Designing a minibinder for DNA-binding protein HTa

Our target is DNA-binding protein HTa: MVGISELSKEVAKKANTTQKVARTVIKSFLDEIVSQANGGQKINLAGFGIFERRTQGPRKARNPQTKKVIEVPSKKKFVFRASSKIKYQQ

We start from this minibinder: MSVEEKLRRLAELAAENVGRKFSVDVEGREVTAFLSEYGNVEVYINGELRYAAFYDDEPDVFDIVHVLEEGLEFYKEEERENQ

Predicted starting complex, target first:
């Protein structure tokens, strides 16, 4: 598993900067994605995907076996929709 | 079996077997569900990760069905846009 420290090292090399600077930029970037999503924005990273915070429900649903109507409570989730442009190798 | 029934059974399998992938054919597409030990729900279509949801609370079967529906819907939207 690759974490933020290892990613920061590789990004720093590619960006011709220090790991400390790269880590700060990456952490700020991730924090901004979360902040914008919590504010109701979709974050579209072209060629990569879309981040969004969604609220679902509440809603009523019927159990098909018992036929009883139950209430599904409201829940919050953070979602990612992957771009079709991400290449998957076989 | 109807699309709704297929997705519900897929969600039940994923919820009952955390950390394992389960798949079903839905209208010519292989739809795969995965529930992680951390409460992340992943949707794969034709073997590729296309949608993921991260819940504040632990997801239940109804939540997983909803995520599967959203993932399939977004995939179909993209298919129409790429025609």
């Amino acid at each position: 598993m690759v974490g933020i420290s290892e990613l920061s090292k590789e990004v720093a090399k590619k960006a011709n900067t220090t790991q400390k600077v790269a880590r700060t930029v990456i952490k700020s970037f991730l924090d901004e994605i979360v902040s914008q999503a919590n504010g109701g924005q979709k974050i579209n990273l072209a060629g990569f995907g879309i981040f969004e915070r969604r609220t679902q429900g509440p809603r009523k649903a019927r159990n098909p076996q018992t036929k009883k109507v139950i209430e599904v409570p409201s829940k919050k989730k953070f979602v990612f929709r992957a771009s079709s442009k991400i290449k998957y190798q076989q | 079996m109807s699309v709704e029934e297929k997705l519900r059974r897929l969600a039940e399998l994923a919820a009952e077997n955390v950390g394992r992938k389960f798949s079903v054919d839905v209208e010519g597409r292989e739809v795969t569900a995965f529930l992680s030990e951390y409460g992340n729900v992943e949707v794969y279509i034709n073997g590729e990760l296309r949608y993921a949801a991260f819940y504040d609370d632990e997801p239940d079967v109804f939540d997983i069905v909803h995520v599967l529906e959203e993932g399939l819907e977004f995939y179909k939207e993209e298919e129409r846009e790429n025609q």

All the structures and binding outcomes that follow are computed predictions, and none has been measured.

We begin with F54I, which ranks higher than the starting design. Binder position 54, on strand 4, pairs its backbone with that of the target's Phe78. Isoleucine keeps that hydrogen bond but gives up the packing against Phe78, and binder Glu58 loses a backbone hydrogen bond to target Lys75. These losses don't explain the gain, though isoleucine's preference for strands may. This mutant becomes our working design.

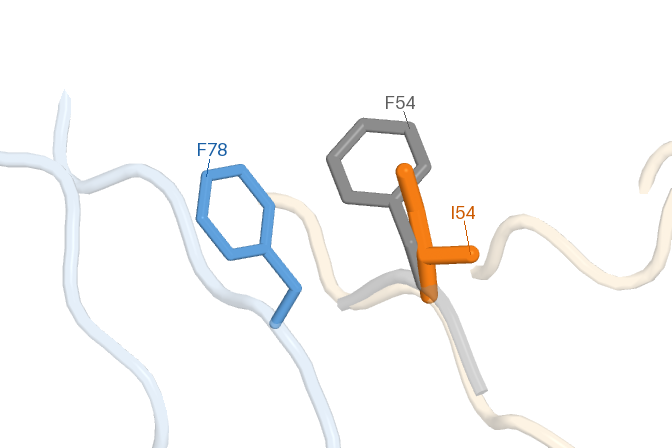
F54I beside target Phe78, with the old side chain in gray, the new one in orange and the target in blue. Only one of the repeated predictions is pictured each time, with dashes for its possible hydrogen bonds; the text follows the consensus of the predictions, so the two can differ.

F62Y is predicted to be neutral. On the binder's second helix, Phe62 rests against target Arg59. Tyrosine makes a backbone hydrogen bond to that arginine and lies against the target's Ala61, Ile70 and Val72. Elsewhere, binder Arg8 reaches target Pro64, while binder Asp60 loses its salt bridge to Arg59. Gains and losses may cancel, and we keep phenylalanine.

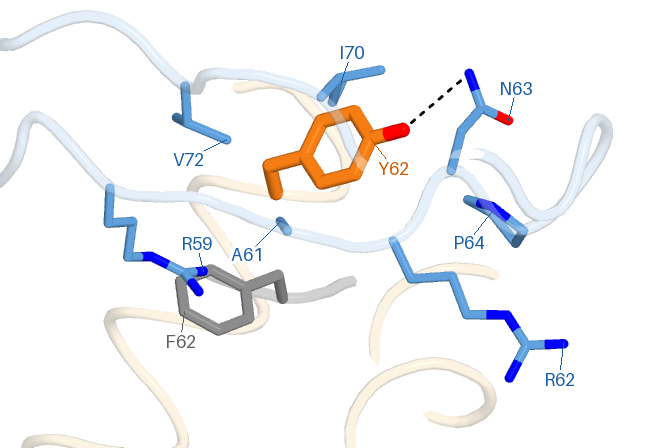
F62Y among target residues including Arg59, Ala61, Ile70 and Val72.

Y55Q+F62Y ranks far lower, and we drop it. In the working design, Tyr55 on strand 4 hydrogen bonds to target Gln56 and lies against it, Lys75 and Lys77. The mutant cannot be placed reliably on the target, so we have no new contacts to read. Since F62Y alone is neutral, suspicion falls on losing the ring at position 55.

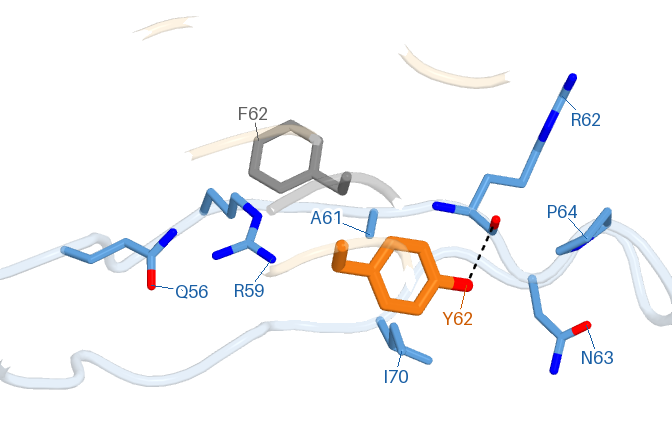
The F62Y mutation of Y55Q+F62Y, near target Gln56, Arg59, Ala61 and Ile70.

R8M+L49F is predicted to be beneficial. On the binder's first helix, Arg8 has no consistent partner, whereas methionine meets target Pro64. On strand 4, Leu49 only grazes target Ala82, but phenylalanine nestles against the target's Phe80, Ala82 and Tyr88, with a backbone hydrogen bond to Tyr88. Binder Phe62 also shifts its packing from target Arg59 to Ala61. Both mutations add nonpolar contact, so either could be responsible, and both go forward.

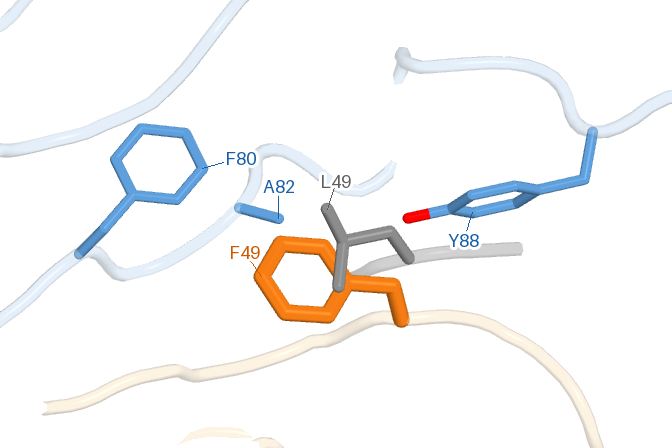
L49F with target Phe80, Ala82 and Tyr88.

With E42F+F74Y, the ranking is about the same. Binder position 42, on strand 3, makes no lasting target contact with either side chain. On helix 2, Tyr74 keeps the ring's contact with target Arg81 and adds a hydrogen bond to Arg54, while binder Asp60 loses a salt bridge to target Lys75. We take neither mutation.

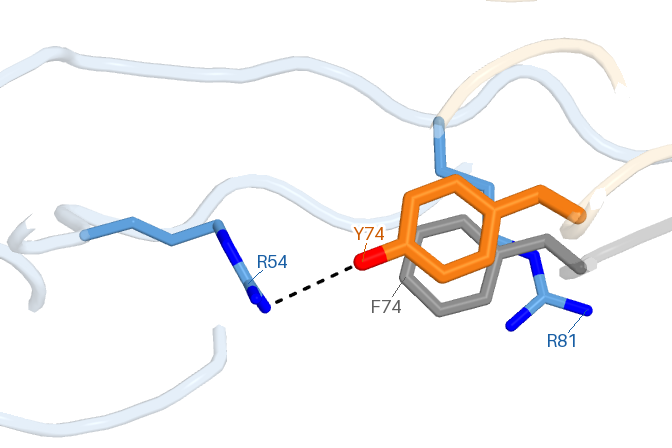
F74Y with target Arg54 and Arg81.

Y38E comes out neutral too. Neither side chain engages the target steadily from this binder loop, which probably explains the indifference. The working design stands.

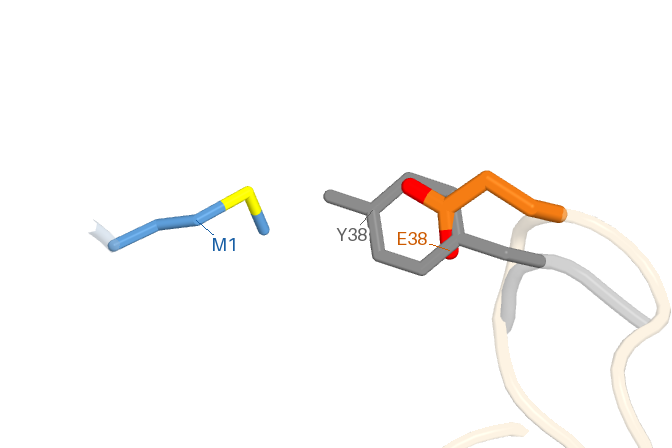
Y38E shown with target Met1.

H66N+F74Y ranks level with the working design and is set aside. Asparagine on binder helix 2 touches target Gln56, as histidine does, and adds a hydrogen bond to Lys77. Binder Tyr74 again bonds to target Arg54 while resting on Arg81. Extra hydrogen bonds may earn little here because water already satisfies those groups.

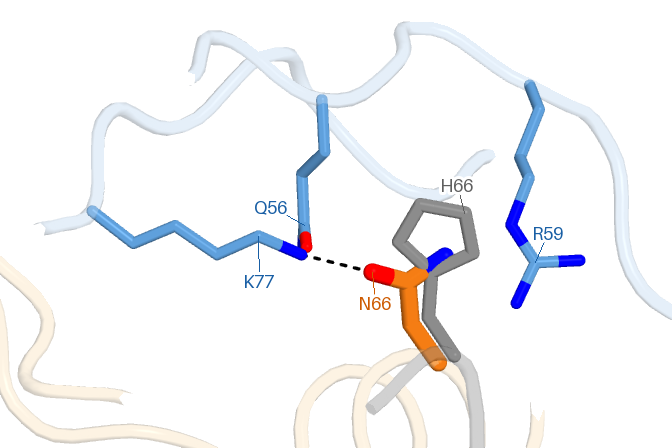
H66N with target Gln56, Arg59 and Lys77.

For E42F+F62Y, the prediction is again neutral. Binder position 42 still finds no partner. By now Phe62 has a backbone hydrogen bond to target Arg59 and covers Ala61, Asn63, Ile70 and Val72, and tyrosine keeps all but Asn63. Binder His66 gains contact with Arg59, and Asp60 loses its bridge to target Lys75. The two rings seem to do much the same job, and we change nothing.

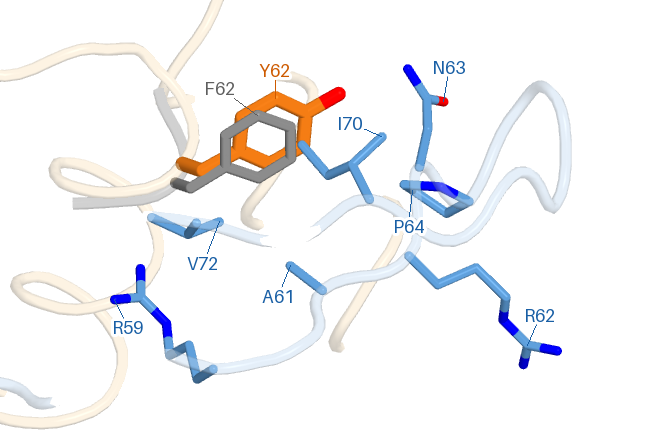
F62Y near target Arg59, Ala61, Asn63, Ile70 and Val72.

H66N alone leaves the ranking essentially unchanged. The asparagine again touches target Gln56 and bonds to Lys77, but binder Asp56 loses its backbone pairing and packing with target Lys76, perhaps an even trade. Histidine stays.

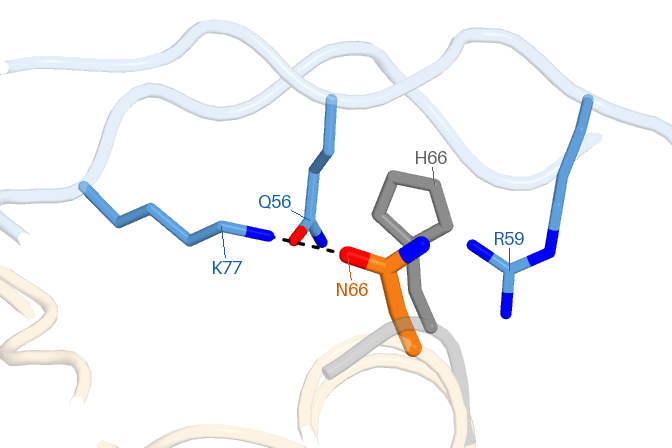
The single mutation H66N beside target Gln56, Arg59 and Lys77.

R50H+F62D is predicted to be deleterious, so we leave it behind. On binder strand 4, histidine preserves the backbone pairing with target Ala82 but loses arginine's contact with Ser84. Binder Asp62 forms a salt bridge with target Arg59 while abandoning Ala61, Asn63, Ile70 and Val72. A charge pair may be poor compensation for uncovering that largely nonpolar patch, though we cannot separate the two mutations.

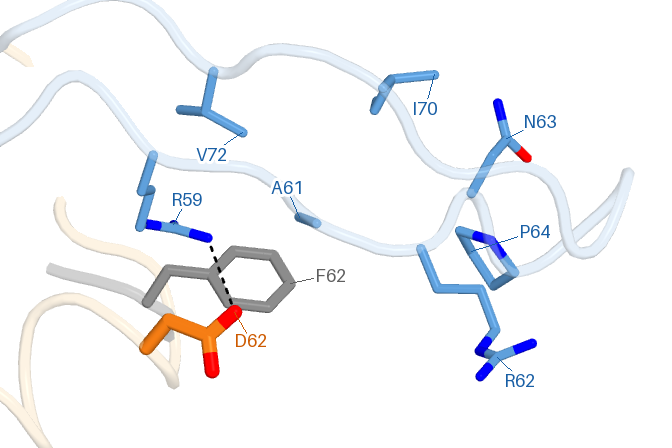
F62D with target residues including Arg59, Ala61, Ile70 and Val72.

E48R+E78L ranks about the same. Arginine on binder strand 4 retains the contact with target Tyr88 and adds hydrogen bonds to the backbone of Ser84 and Ile86. On helix 2, leucine gives up glutamate's hydrogen bonds to target Ser84 and merely brushes it. Binder Tyr55 gains a bond to target Lys77, while binder Arg50 and Tyr51 lose contact with target Ser84 and Phe80, respectively. The pair is not adopted.

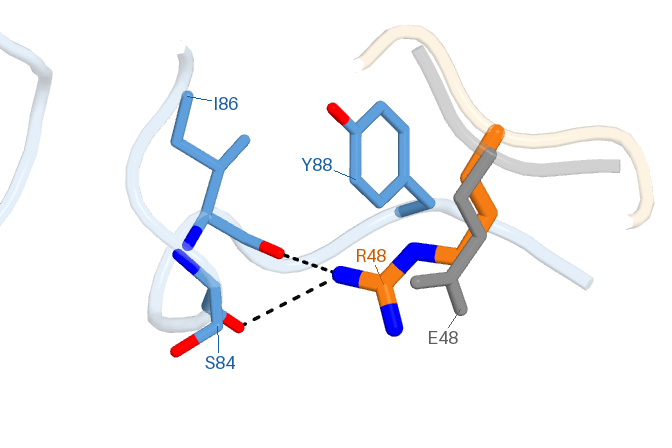
E48R with target Ser84, Ile86 and Tyr88.

F49L+F74E ranks lower and is discarded. Binder Leu49 holds on to target Tyr88 but lacks phenylalanine's reach to Phe80 and Ala82. Binder Glu74 stays against target Arg81 and forms salt bridges with it and Arg54. Among other shifts, binder Tyr51 loses contact with Phe80. The new charge pairs apparently fail to make up for removing two rings, although either mutation could carry the cost.

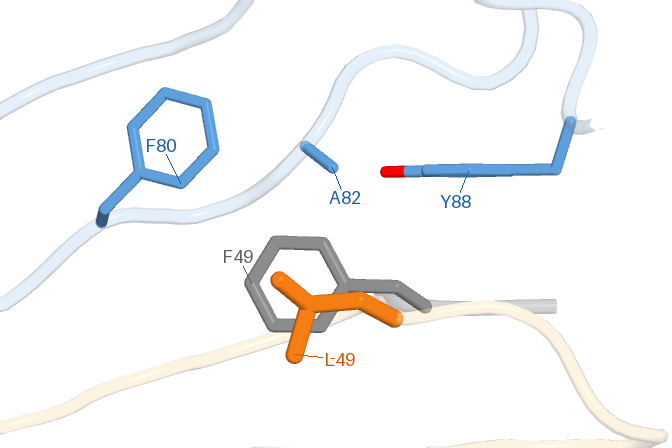
F49L with target Phe80, Ala82 and Tyr88.

F49D+D63E is predicted to be strongly deleterious. In the working design, Phe49 sits against target Phe80, Ala82 and Tyr88, while Asp63 on helix 2 bonds to target Gln56 and pairs with Lys75. The mutant yields no trustworthy bound arrangement. Putting a charge on a nonpolar patch is a plausible cause, but the longer acid at position 63 may also matter. We keep neither.

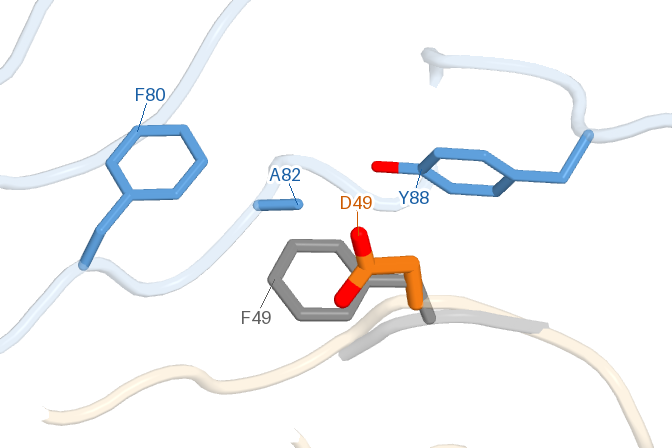
F49D beside target Phe80, Ala82 and Tyr88.

F74Y+E78L ranks higher and becomes the working design. Binder Tyr74 keeps its contact with target Arg81 and now also touches Ala82, hydrogen bonding to its backbone. Binder Leu78 replaces the hydrogen bonds to target Ser84 with packing. Binder Tyr55 and His66 gain contacts with target Lys77 and Arg59, while Arg50 and Tyr51 lose theirs with target Ser84 and Phe80. Each mutation has appeared in neutral mutants with other partners. They sit about a helical turn apart, so they may help each other settle.

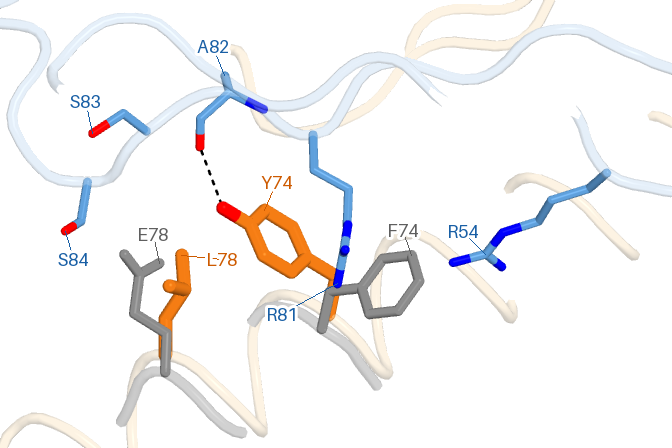
F74Y+E78L with target Arg54, Arg81, Ala82, Ser83 and Ser84.

H66D+Y74E ranks far lower. Binder Asp66 adds a hydrogen bond to target Gln56 and exchanges packing against Arg59 for a salt bridge. Binder Glu74 bridges to target Arg54 and Arg81 but loses Ala82 altogether. The charges look complementary, yet stripping water from acids is costly, and the lost ring may matter more. Both mutants containing Glu74 fall in rank, though neither isolates it. We retain His66 and Tyr74.

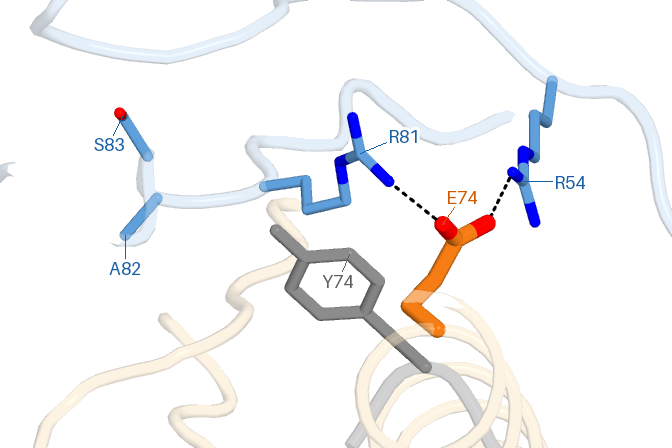
Y74E with target Arg54, Arg81, Ala82 and Ser83.

V41I+F62Y is predicted to be beneficial, and we keep both mutations. Neither valine nor isoleucine at position 41, on binder strand 3, makes sustained contact with the target. Binder Tyr62 reproduces phenylalanine's contacts, and Glu4 newly touches target Pro64. Because F62Y is neutral in two earlier mutants, isoleucine might help by adjusting the binder's own packing, but it is never tested alone and the contacts explain little.

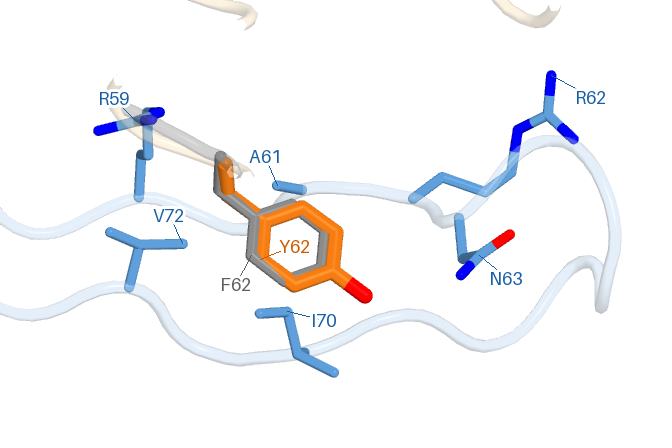
F62Y alongside target Arg59, Ala61, Asn63, Ile70 and Val72.

That gives us the best design overall, R8M+V41I+L49F+F54I+F62Y+F74Y+E78L, which ranks far higher than the start and has a confidently predicted interface.

Its sequence is: MSVEEKLMRLAELAAENVGRKFSVDVEGREVTAFLSEYGNIEVYINGEFRYAAIYDDEPDVYDIVHVLEEGLEYYKELERENQ

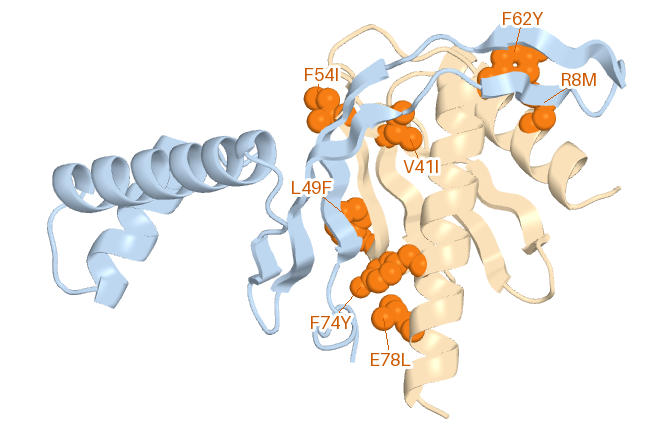
The final complex, with the target in pale blue, the binder in pale orange and the side chains that differ from the start as orange spheres.

So what does HTa want from a binder? The predictions favor a strand that pairs with its own, here through the backbones of binder Arg50, Ala52 and Ile54 and target Ala82, Phe80 and Phe78, with isoleucine preferred to phenylalanine at 54. They also favor designs with aromatic side chains along and around that strand: Phe49 against target Phe80, Ala82 and Tyr88; Tyr55 against target Gln56, Lys75 and Lys77; and either ring at 62 over target Ala61, Ile70 and Val72. Binder Tyr74 and Leu78 are favored together, near target Arg81, Ala82 and Ser84, and Met8 adds contact with target Pro64.

Binder Asp56, Asp63 and Glu70 supply salt bridges to the target's basic residues, but the predictions argue against adding more at the expense of a ring. Every mutant with an acid at binder position 49, 62 or 74 ranks lower, as does the one lacking Tyr55, although each carries a second mutation. Extra hydrogen bonds alone seem to earn little, so the models favor preserving the strand pairing and aromatic packing first.